# Side-chain recognition between a minibinder and a Camelineae protein

The target is a histone deacetylase interacting domain-containing protein from the plant tribe Camelineae; the sequence used may represent one domain of it. Its site is a broad, mostly helical surface, where aromatic and aliphatic side chains lie among charged ones. The binder has 94 residues and four helices.

Target sequence: MVSPRRVKSKAHEYLKVVKDKLQNRRDDYIKFLEAMTDFTAQRMDPYIVRLVVKDLFKGDKELLSGFNAFLPKELMIELDDEQPIPPTMADEFWKAIDYIMKVKETFQDDDRIYKSFMNILDMFKKKEKSLDEICNEVTILFRNHHDLRVEFYHFLPRNL

Starting binder sequence: MNWKNSPLGILAKVLAEEALEEMGDEVYSPESMARRAAYGLSSLRKEAQRKKAAGSPEALREYRELDLIAFSLIADYLEAGGDAELLKKAIREQ

Predicted structure:
């Protein structure tokens, strides 16, 4: 069991290692610092932080292993080689942005429904509700808005 | 879960203090916020593709959830005051 003071000391040691290894990769170093800033501000979820770090430190087992010392076992990053990833489909994210803005606008006069929708998504992210549970809750929540229900299913995995 | 006092939370605070020394107030700019959200989405999409390619029952279960988690990340960004058009621009520039 490690005290907070000892963890803080290890954090400073790890920072020195990161600075050294990324001294010729300044953009990646800045991205790492930015992700941690978002995490402290609660703008970034631990699962997302882990994936950002996994991507940034791809191929560097020392940096990944060092970061894992601060993760619970459930979130530890696997130290494997990665194959190239095809380009992302930017239009899918744009559709998701537009959808969320549409939900917000639809219920702008009474934001209780919009806030309920956000809570459903948050509970799914936190593993407190299953995919089936959130789908049912969204269907009930938007029961009077056929377009919002139909469009939401576009973002669901095919193998429900 | 209280991540503030976890080892990850302690590391993140140390690194956030370093970010202020490196970047000053730019670390809090709307453009920087949008770029970070866009990068998080890109990393999540890459992980989803890795899970799909791995094909194990556990990986496929995780794959089916990752696109909805991306949706939740966008929702979190917007709730934190993020600008939708800046995020769209940042995603395109990835």
């Amino acid at each position: 069991m490690v005290s907070p003071r000892r963890v803080k000391s290890k954090a400073h040691e790890y920072l020195k290692v990161v600075k050294d290894k990324l001294q010729n990769r300044r953009d990646d170093y800045i991205k790492f610092l930015e992700a941690m800033t978002d995490f402290t501000a609660q703008r970034m979820d631990p699962y997302i932080v882990r994936l950002v770090v996994k991507d940034l430190f791809k191929g560097d087992k020392e940096l990944l292993s060092g970061f894992n010392a601060f993760l619970p076992k459930e979130l530890m990053i696997e130290l494997d080689d990665e194959q190239p990833i095809p380009p992302t489909m930017a239009d899918e994210f744009w559709k998701a942005i537009d959808y969320i803005m549409k939900v917000k606008e639809t219920f702008q006069d009474d934001d209780r429904i919009y806030k309920s929708f956000m809570n459903i998504l948050d509970m799914f992210k936190k593993k407190e509700k299953s995919l089936d549970e959130i789908c049912n809750e969204v269907t009930i929540l938007f029961r009077n808005h056929h377009d919002l229900r139909v469009e939401f299913y576009h973002f669901l995995p095919r193998n429900l | 879960m209280n991540w503030k006092n976890s080892p990850l939370g302690i590391l993140a605070k140390v690194l956030a203090e370093e970010a202020l020394e490196e970047m000053g107030d730019e670390v809090y700019s709307p453009e920087s916020m949008a770029r970070r959200a866009a990068y998080g989405l890109s990393s999540l999409r890459k992980e989803a593709q890795r899970k799909k390619a791995a094909g194990s029952p556990e990986a496929l279960r995780e794959y089916r959830e990752l696109d909805l988690i991306a949706f939740s990340l966008i929702a979190d960004y917007l709730e934190a005051g993020g600008d939708a058009e800046l995020l769209k621009k940042a995603i395109r520039e990835q």

Nothing here is measured: the structures and all effects on binding are computed. Each round edits the current lead, the best binder so far, beginning with the starting sequence.

1. Carrying aspartate 67 to methionine and isoleucine 69 to arginine, the binder is predicted to bind far better than the starting design. In helix 3, Asp67 only grazes target Phe155, whereas Met67 lies against target Phe93, Phe155 and Leu156. Arg69 replaces a marginal contact with a salt bridge to target Asp45 and packing against target Tyr47 and Phe124, though it approaches the target's positive Lys127. Both changes make chemical sense, but this round cannot divide the credit. Both are carried forward.

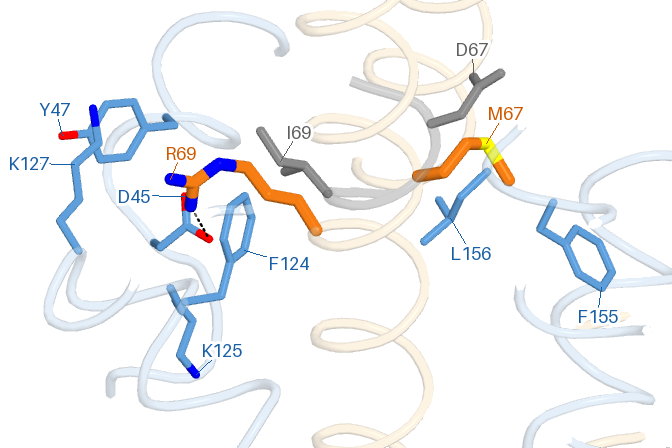
Aspartate 67 to methionine and isoleucine 69 to arginine, with old side chains gray, new ones orange, and target residues including Asp45, Tyr47, Phe155 and Leu156 blue. These views use one predicted model apiece and draw its polar contacts as dashes; the text goes by what most predictions agree on, which may be fewer bonds.

2. With glutamate 65 to tryptophan and alanine 84 to leucine, the binder's predicted hold on the target is essentially unchanged. Trp65 in helix 3 keeps the contact with target Phe124 and adds Leu131, while Leu84 in helix 4 meets target Met101, as alanine does. The added bulk brings no evident net benefit, and neither edit is kept.

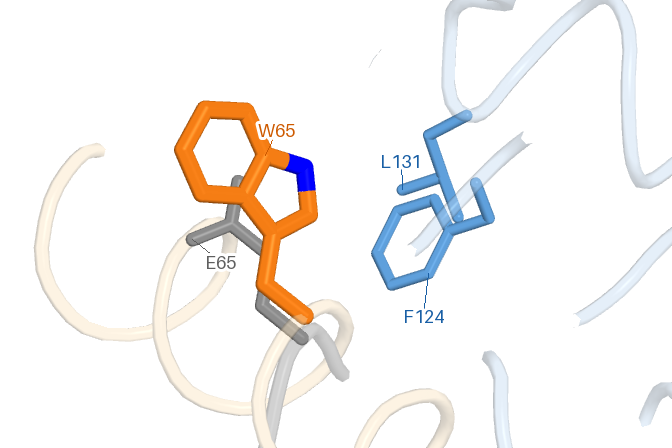
Glutamate 65 to tryptophan, beside target Phe124 and Leu131.

3. Changing arginine 64 to alanine and phenylalanine 71 to methionine is expected to make little difference to binding. Both sit in helix 3. Ala64 loses target Leu156 and a hydrogen bond to the backbone of target Pro157. Met71 loses target Ala96 and Tyr99 but retains Ile100, Leu121, Phe152 and Phe155, suggesting that this pocket accepts a flexible hydrophobic chain in place of a ring. The current lead stands.

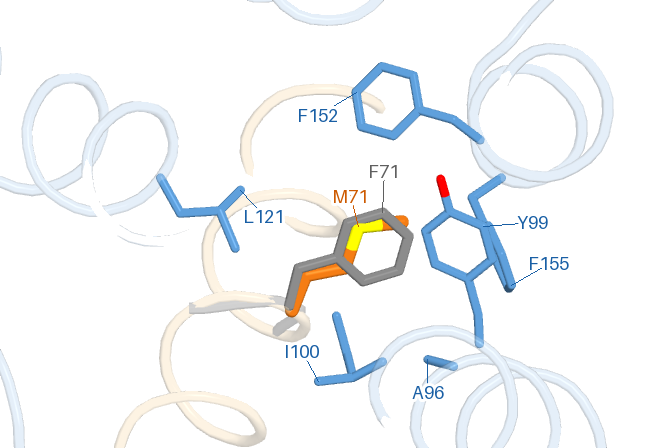
Phenylalanine 71 to methionine, among target Ile100, Leu121, Phe152 and Phe155.

4. Carrying serine 43 to valine, the binder is predicted to bind far better than the current lead. Ser43 in helix 2 touches target Leu51 and Val52 and hydrogen-bonds to Asp55. Valine packs against all three, and binder Tyr39 now supplies a hydrogen bond to that aspartate while gaining contact with target Val52 and Leu56. A nonpolar side chain plausibly suits this patch better, especially when a neighbour satisfies the carboxylate. Val43 joins the lead.

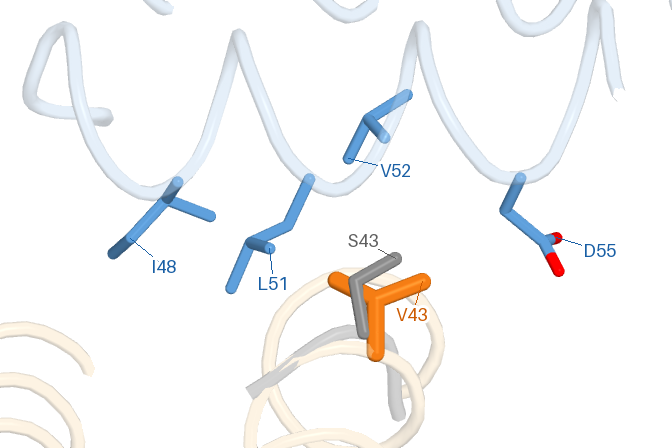
Serine 43 to valine, facing target Leu51, Val52 and Asp55.

5. With isoleucine 91 to tyrosine, the modelled hold stays about the same. Binder Ile91 in helix 4 rests on target Trp94. Tyrosine also reaches target Phe93 and Ile97 and hydrogen-bonds to target Asp91, but binder Leu41 and Arg45 lose their contacts with the tryptophan. Gains and losses may cancel, and isoleucine stays.

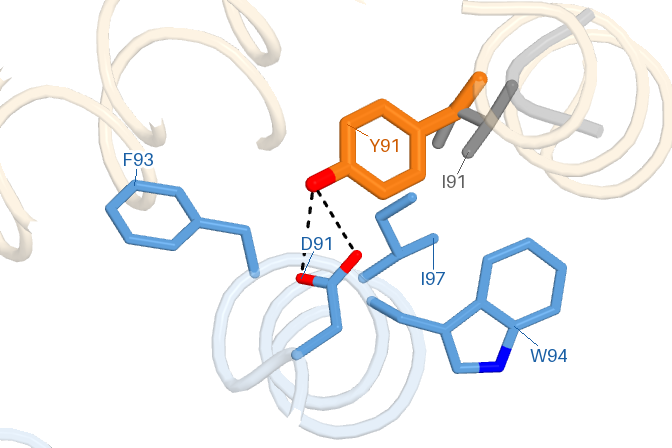
Isoleucine 91 to tyrosine, near target Asp91, Phe93, Trp94 and Ile97.

6. Changing arginine 45 to lysine is predicted to impair binding. Either helix 2 residue forms a salt bridge with target Asp91 and touches Phe93, but lysine loses target Trp94, as does binder Leu41. Since the charge is conserved, the difference may lie in arginine's longer reach and flat guanidinium group, which suits aromatic neighbours. Arg45 is retained.

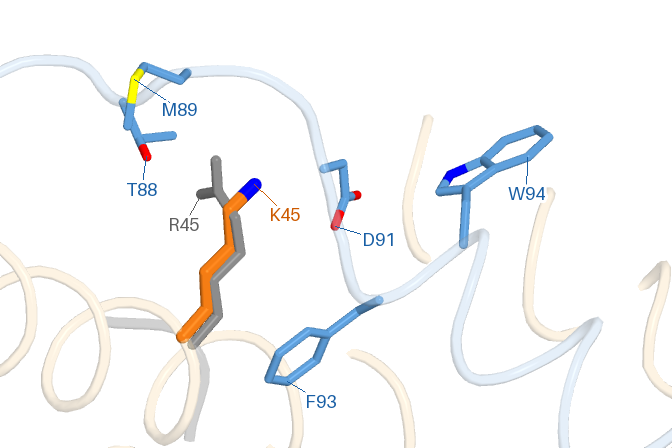
Arginine 45 to lysine, beside target Asp91, Phe93 and Trp94.

7. Carrying methionine 67 to aspartate, the binder is predicted to bind far worse than the current lead. This reversion exchanges packing against target Phe93, Phe155 and Leu156 for a contact with Pro157, and binder Arg45 loses target Asp91 and Trp94. A short carboxylate, costly to strip of water, appears ill suited to the hydrophobic cluster. Made alone, the edit shows that Met67 matters in its own right, and methionine stays.

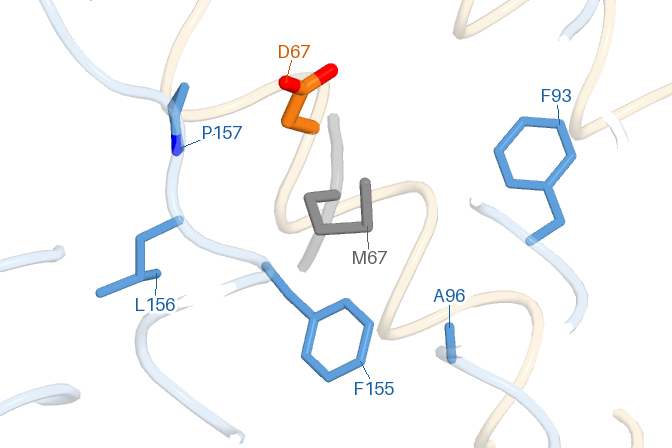
Methionine 67 to aspartate, with target Phe93, Phe155, Leu156 and Pro157.

8. With proline 7 to tyrosine, the computed hold is much as before. Both residues touch target Phe70 from helix 1, and tyrosine extends to target Val7. That extra contact seems to count for little, and the edit is set aside.

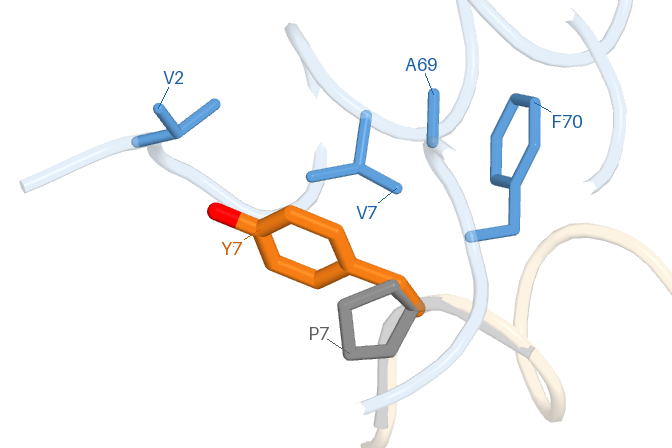
Proline 7 to tyrosine, near target Val7 and Phe70.

9. Changing glutamine 49 to isoleucine and leucine 73 to methionine has little predicted effect on binding. In helix 2, Ile49 trades contact with target Met89 and a hydrogen bond to Asp91 for contact with Pro86. In helix 3, Met73 keeps target Ile48 and adds Met44. The edits may be individually neutral or may offset each other; neither is kept.

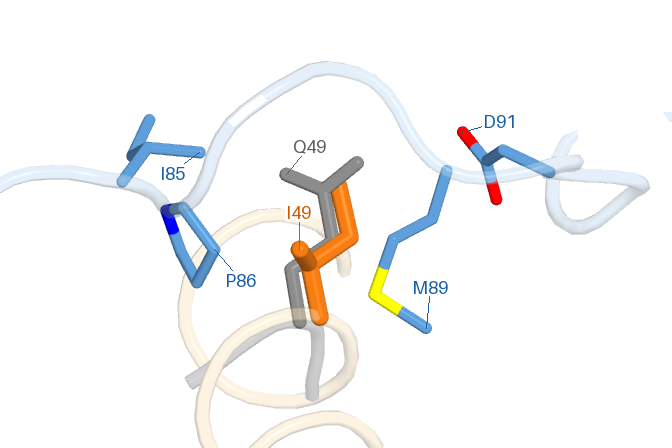
Glutamine 49 to isoleucine, near target Pro86, Met89 and Asp91.

10. Carrying proline 30 to aspartate and arginine 64 to alanine, the binder is expected to bind much like the current lead. Position 30 in helix 2 makes no lasting target contact in either form. Ala64 again gives up target Leu156 and the backbone hydrogen bond to Pro157, while still touching Leu131. Together with round 3, this suggests Arg64 is dispensable, although it is never edited alone. The lead is unchanged.

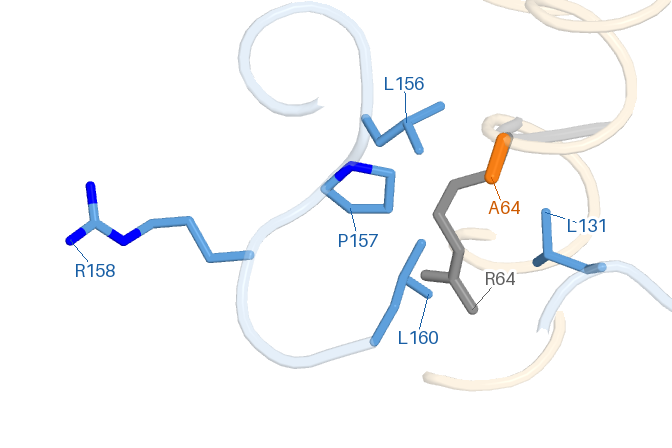
Arginine 64 to alanine, beside target Leu131, Leu156 and Pro157.

11. With tyrosine 63 to alanine and isoleucine 74 to glutamate, the predicted hold loosens. In helix 3, Ala63 loses the tyrosine's contact with target Pro157 and only brushes Leu160. Glu74 remains against target Ala96 and Ile97, hydrogen-bonding to the latter's backbone, but loses Ile100. Removing a ring, placing a charge on a nonpolar surface, or both could be responsible. Both edits are dropped.

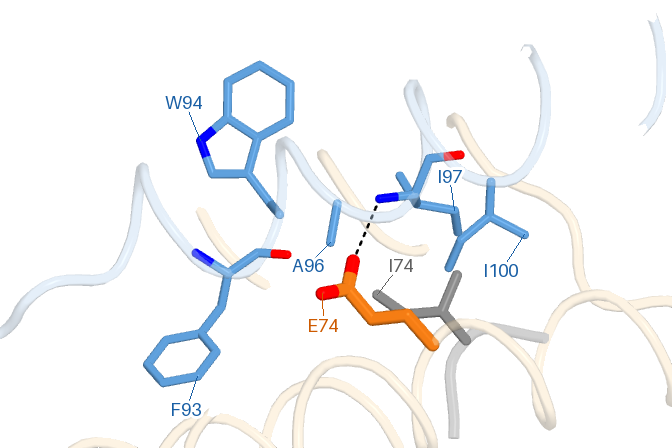
Isoleucine 74 to glutamate, facing target Ala96, Ile97 and Ile100.

12. Changing tyrosine 39 to methionine is expected to weaken binding. Tyr39 in helix 2 lies against target Lys31, Val52 and Leu56 and hydrogen-bonds to Asp55. Methionine keeps the first two and adds target Ala35, but loses Leu56 and the hydrogen bond. Hydrophobicity alone appears insufficient here, and tyrosine stays.

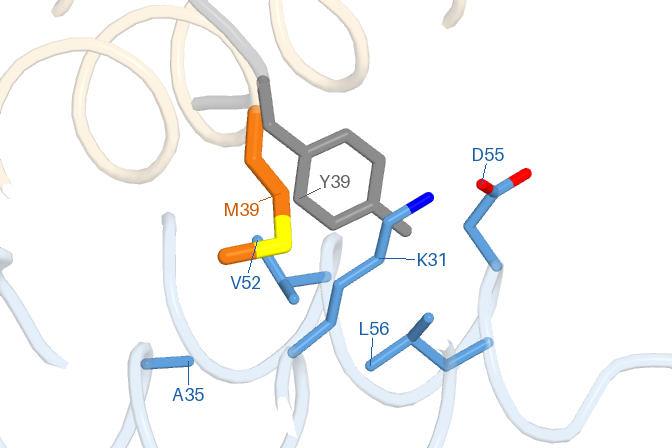
Tyrosine 39 to methionine, among target Lys31, Ala35, Val52, Asp55 and Leu56.

13. Carrying serine 32 to lysine, the binder has about the same predicted affinity as the current lead. Ser32 in helix 2 scarcely reaches target Glu34, whereas lysine forms a salt bridge with it. The attraction may only repay the cost of desolvating and ordering a flexible chain. The edit is not kept.

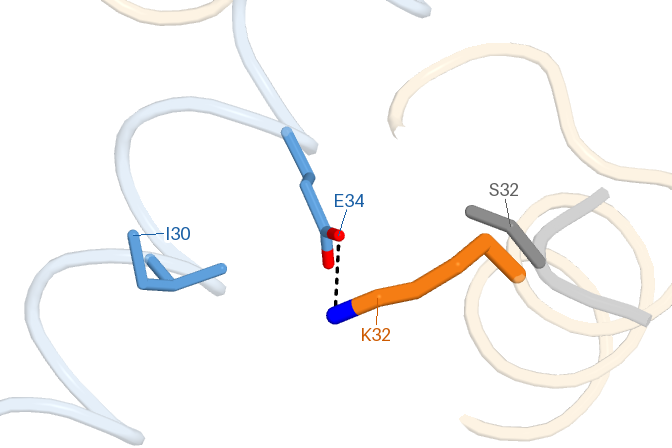
Serine 32 to lysine, near target Ile30 and Glu34.

14. With arginine 69 to histidine, the modelled hold hardly changes. Histidine replaces the salt bridge to target Asp45 with a hydrogen bond, keeps Tyr47 and Phe124, and adds Ile48. It also removes the like-charge approach to target Lys127, which may compensate for the lost ion pair. Arg69 remains in the lead.

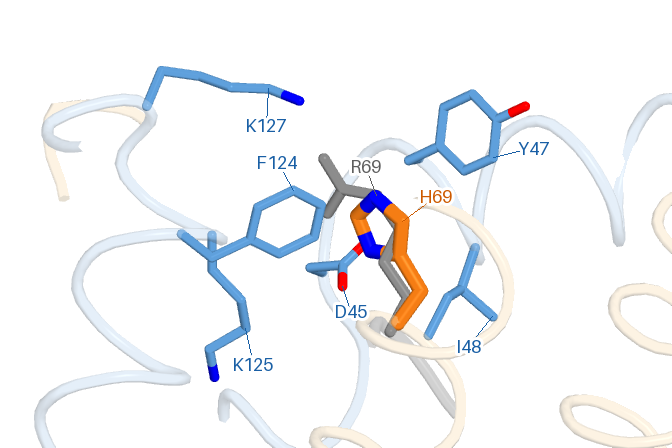
Arginine 69 to histidine, with target Asp45, Tyr47, Ile48, Phe124 and Lys127.

15. Changing arginine 36 to serine is predicted to improve binding. Arg36 in helix 2 forms a salt bridge with target Asp38 but sits close to target Arg43. Serine hydrogen-bonds to the same aspartate and keeps the contact with target Glu34, which also gains a hydrogen bond from binder Ser32. Relieving repulsion while preserving a polar partner is a likely explanation. Ser36 joins the lead.

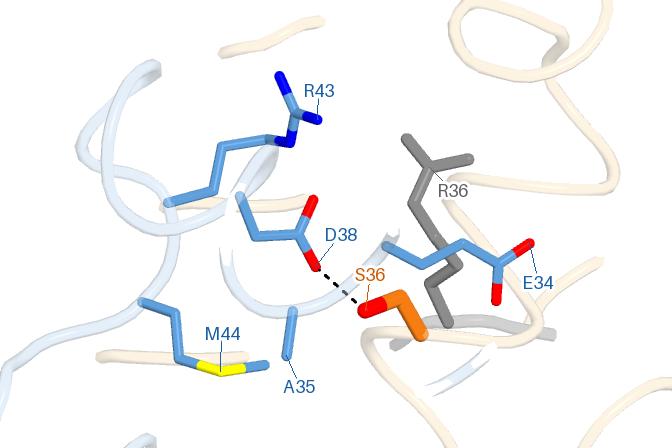
Arginine 36 to serine, beside target Glu34, Asp38 and Arg43.

16. Carrying tyrosine 39 to tryptophan, the binder is predicted to bind about as well as the current lead. Tryptophan preserves contact with target Lys31, Val52 and Leu56, adds Ala35, and still hydrogen-bonds to Asp55. Set beside methionine in round 12, this suggests a preference for an aromatic hydrogen-bond donor. Tyr39 is retained.

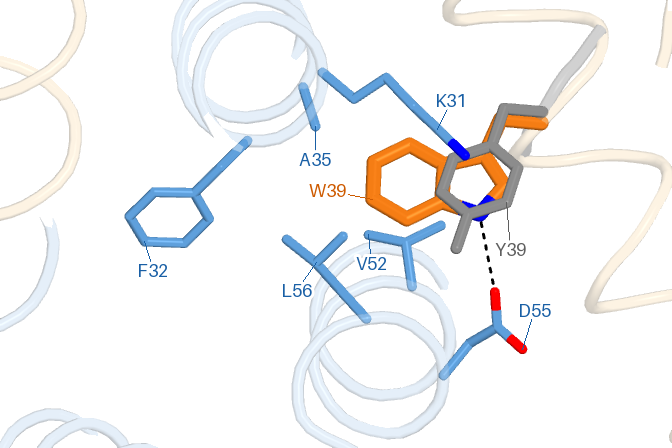
Tyrosine 39 to tryptophan, among target Lys31, Ala35, Val52, Asp55 and Leu56.

The best design overall is the lead from round 15, which carries Ser36, Val43, Met67 and Arg69. It is predicted to bind far better than the start, and its interface is modelled with confidence.

Final binder sequence: MNWKNSPLGILAKVLAEEALEEMGDEVYSPESMARSAAYGLSVLRKEAQRKKAAGSPEALREYRELMLRAFSLIADYLEAGGDAELLKKAIREQ

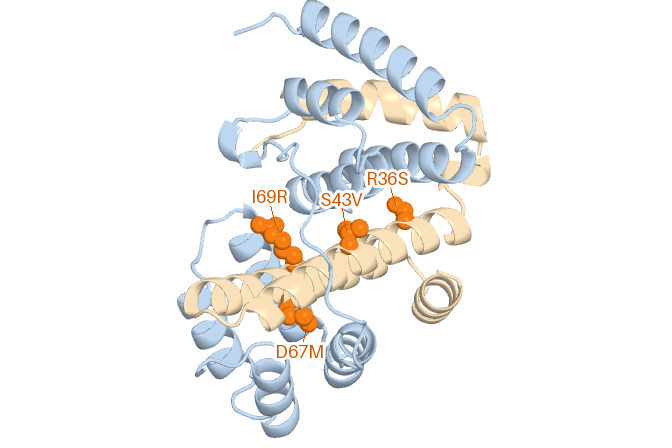
The final complex, with the target pale blue, the binder pale orange, and side chains that differ from the start as orange spheres.

Against this target, the predictions most strongly favor nonpolar side chains at two binder positions: methionine at 67, against target Phe93, Phe155 and Leu156, and valine at 43, against target Leu51 and Val52. They also favor a small, neutral polar residue at 36 beside target Asp38, an aromatic donor at 39 for target Asp55, and arginine at 45 for target Asp91 and Trp94. Position 69 accepts arginine or histidine, and 71 appears to accept phenylalanine or methionine. Binder Leu8, Leu11 and Leu15 provide further hydrophobic contact, though no round tests them.

The predictions disfavor aspartate at 67, serine at 43, arginine at 36 near target Arg43, methionine at 39, lysine at 45, and alanine at 63 combined with glutamate at 74. Extra bulk or an additional salt bridge brings no dependable computed gain; the preference is for side chains that match the polarity and charge of the surface they face.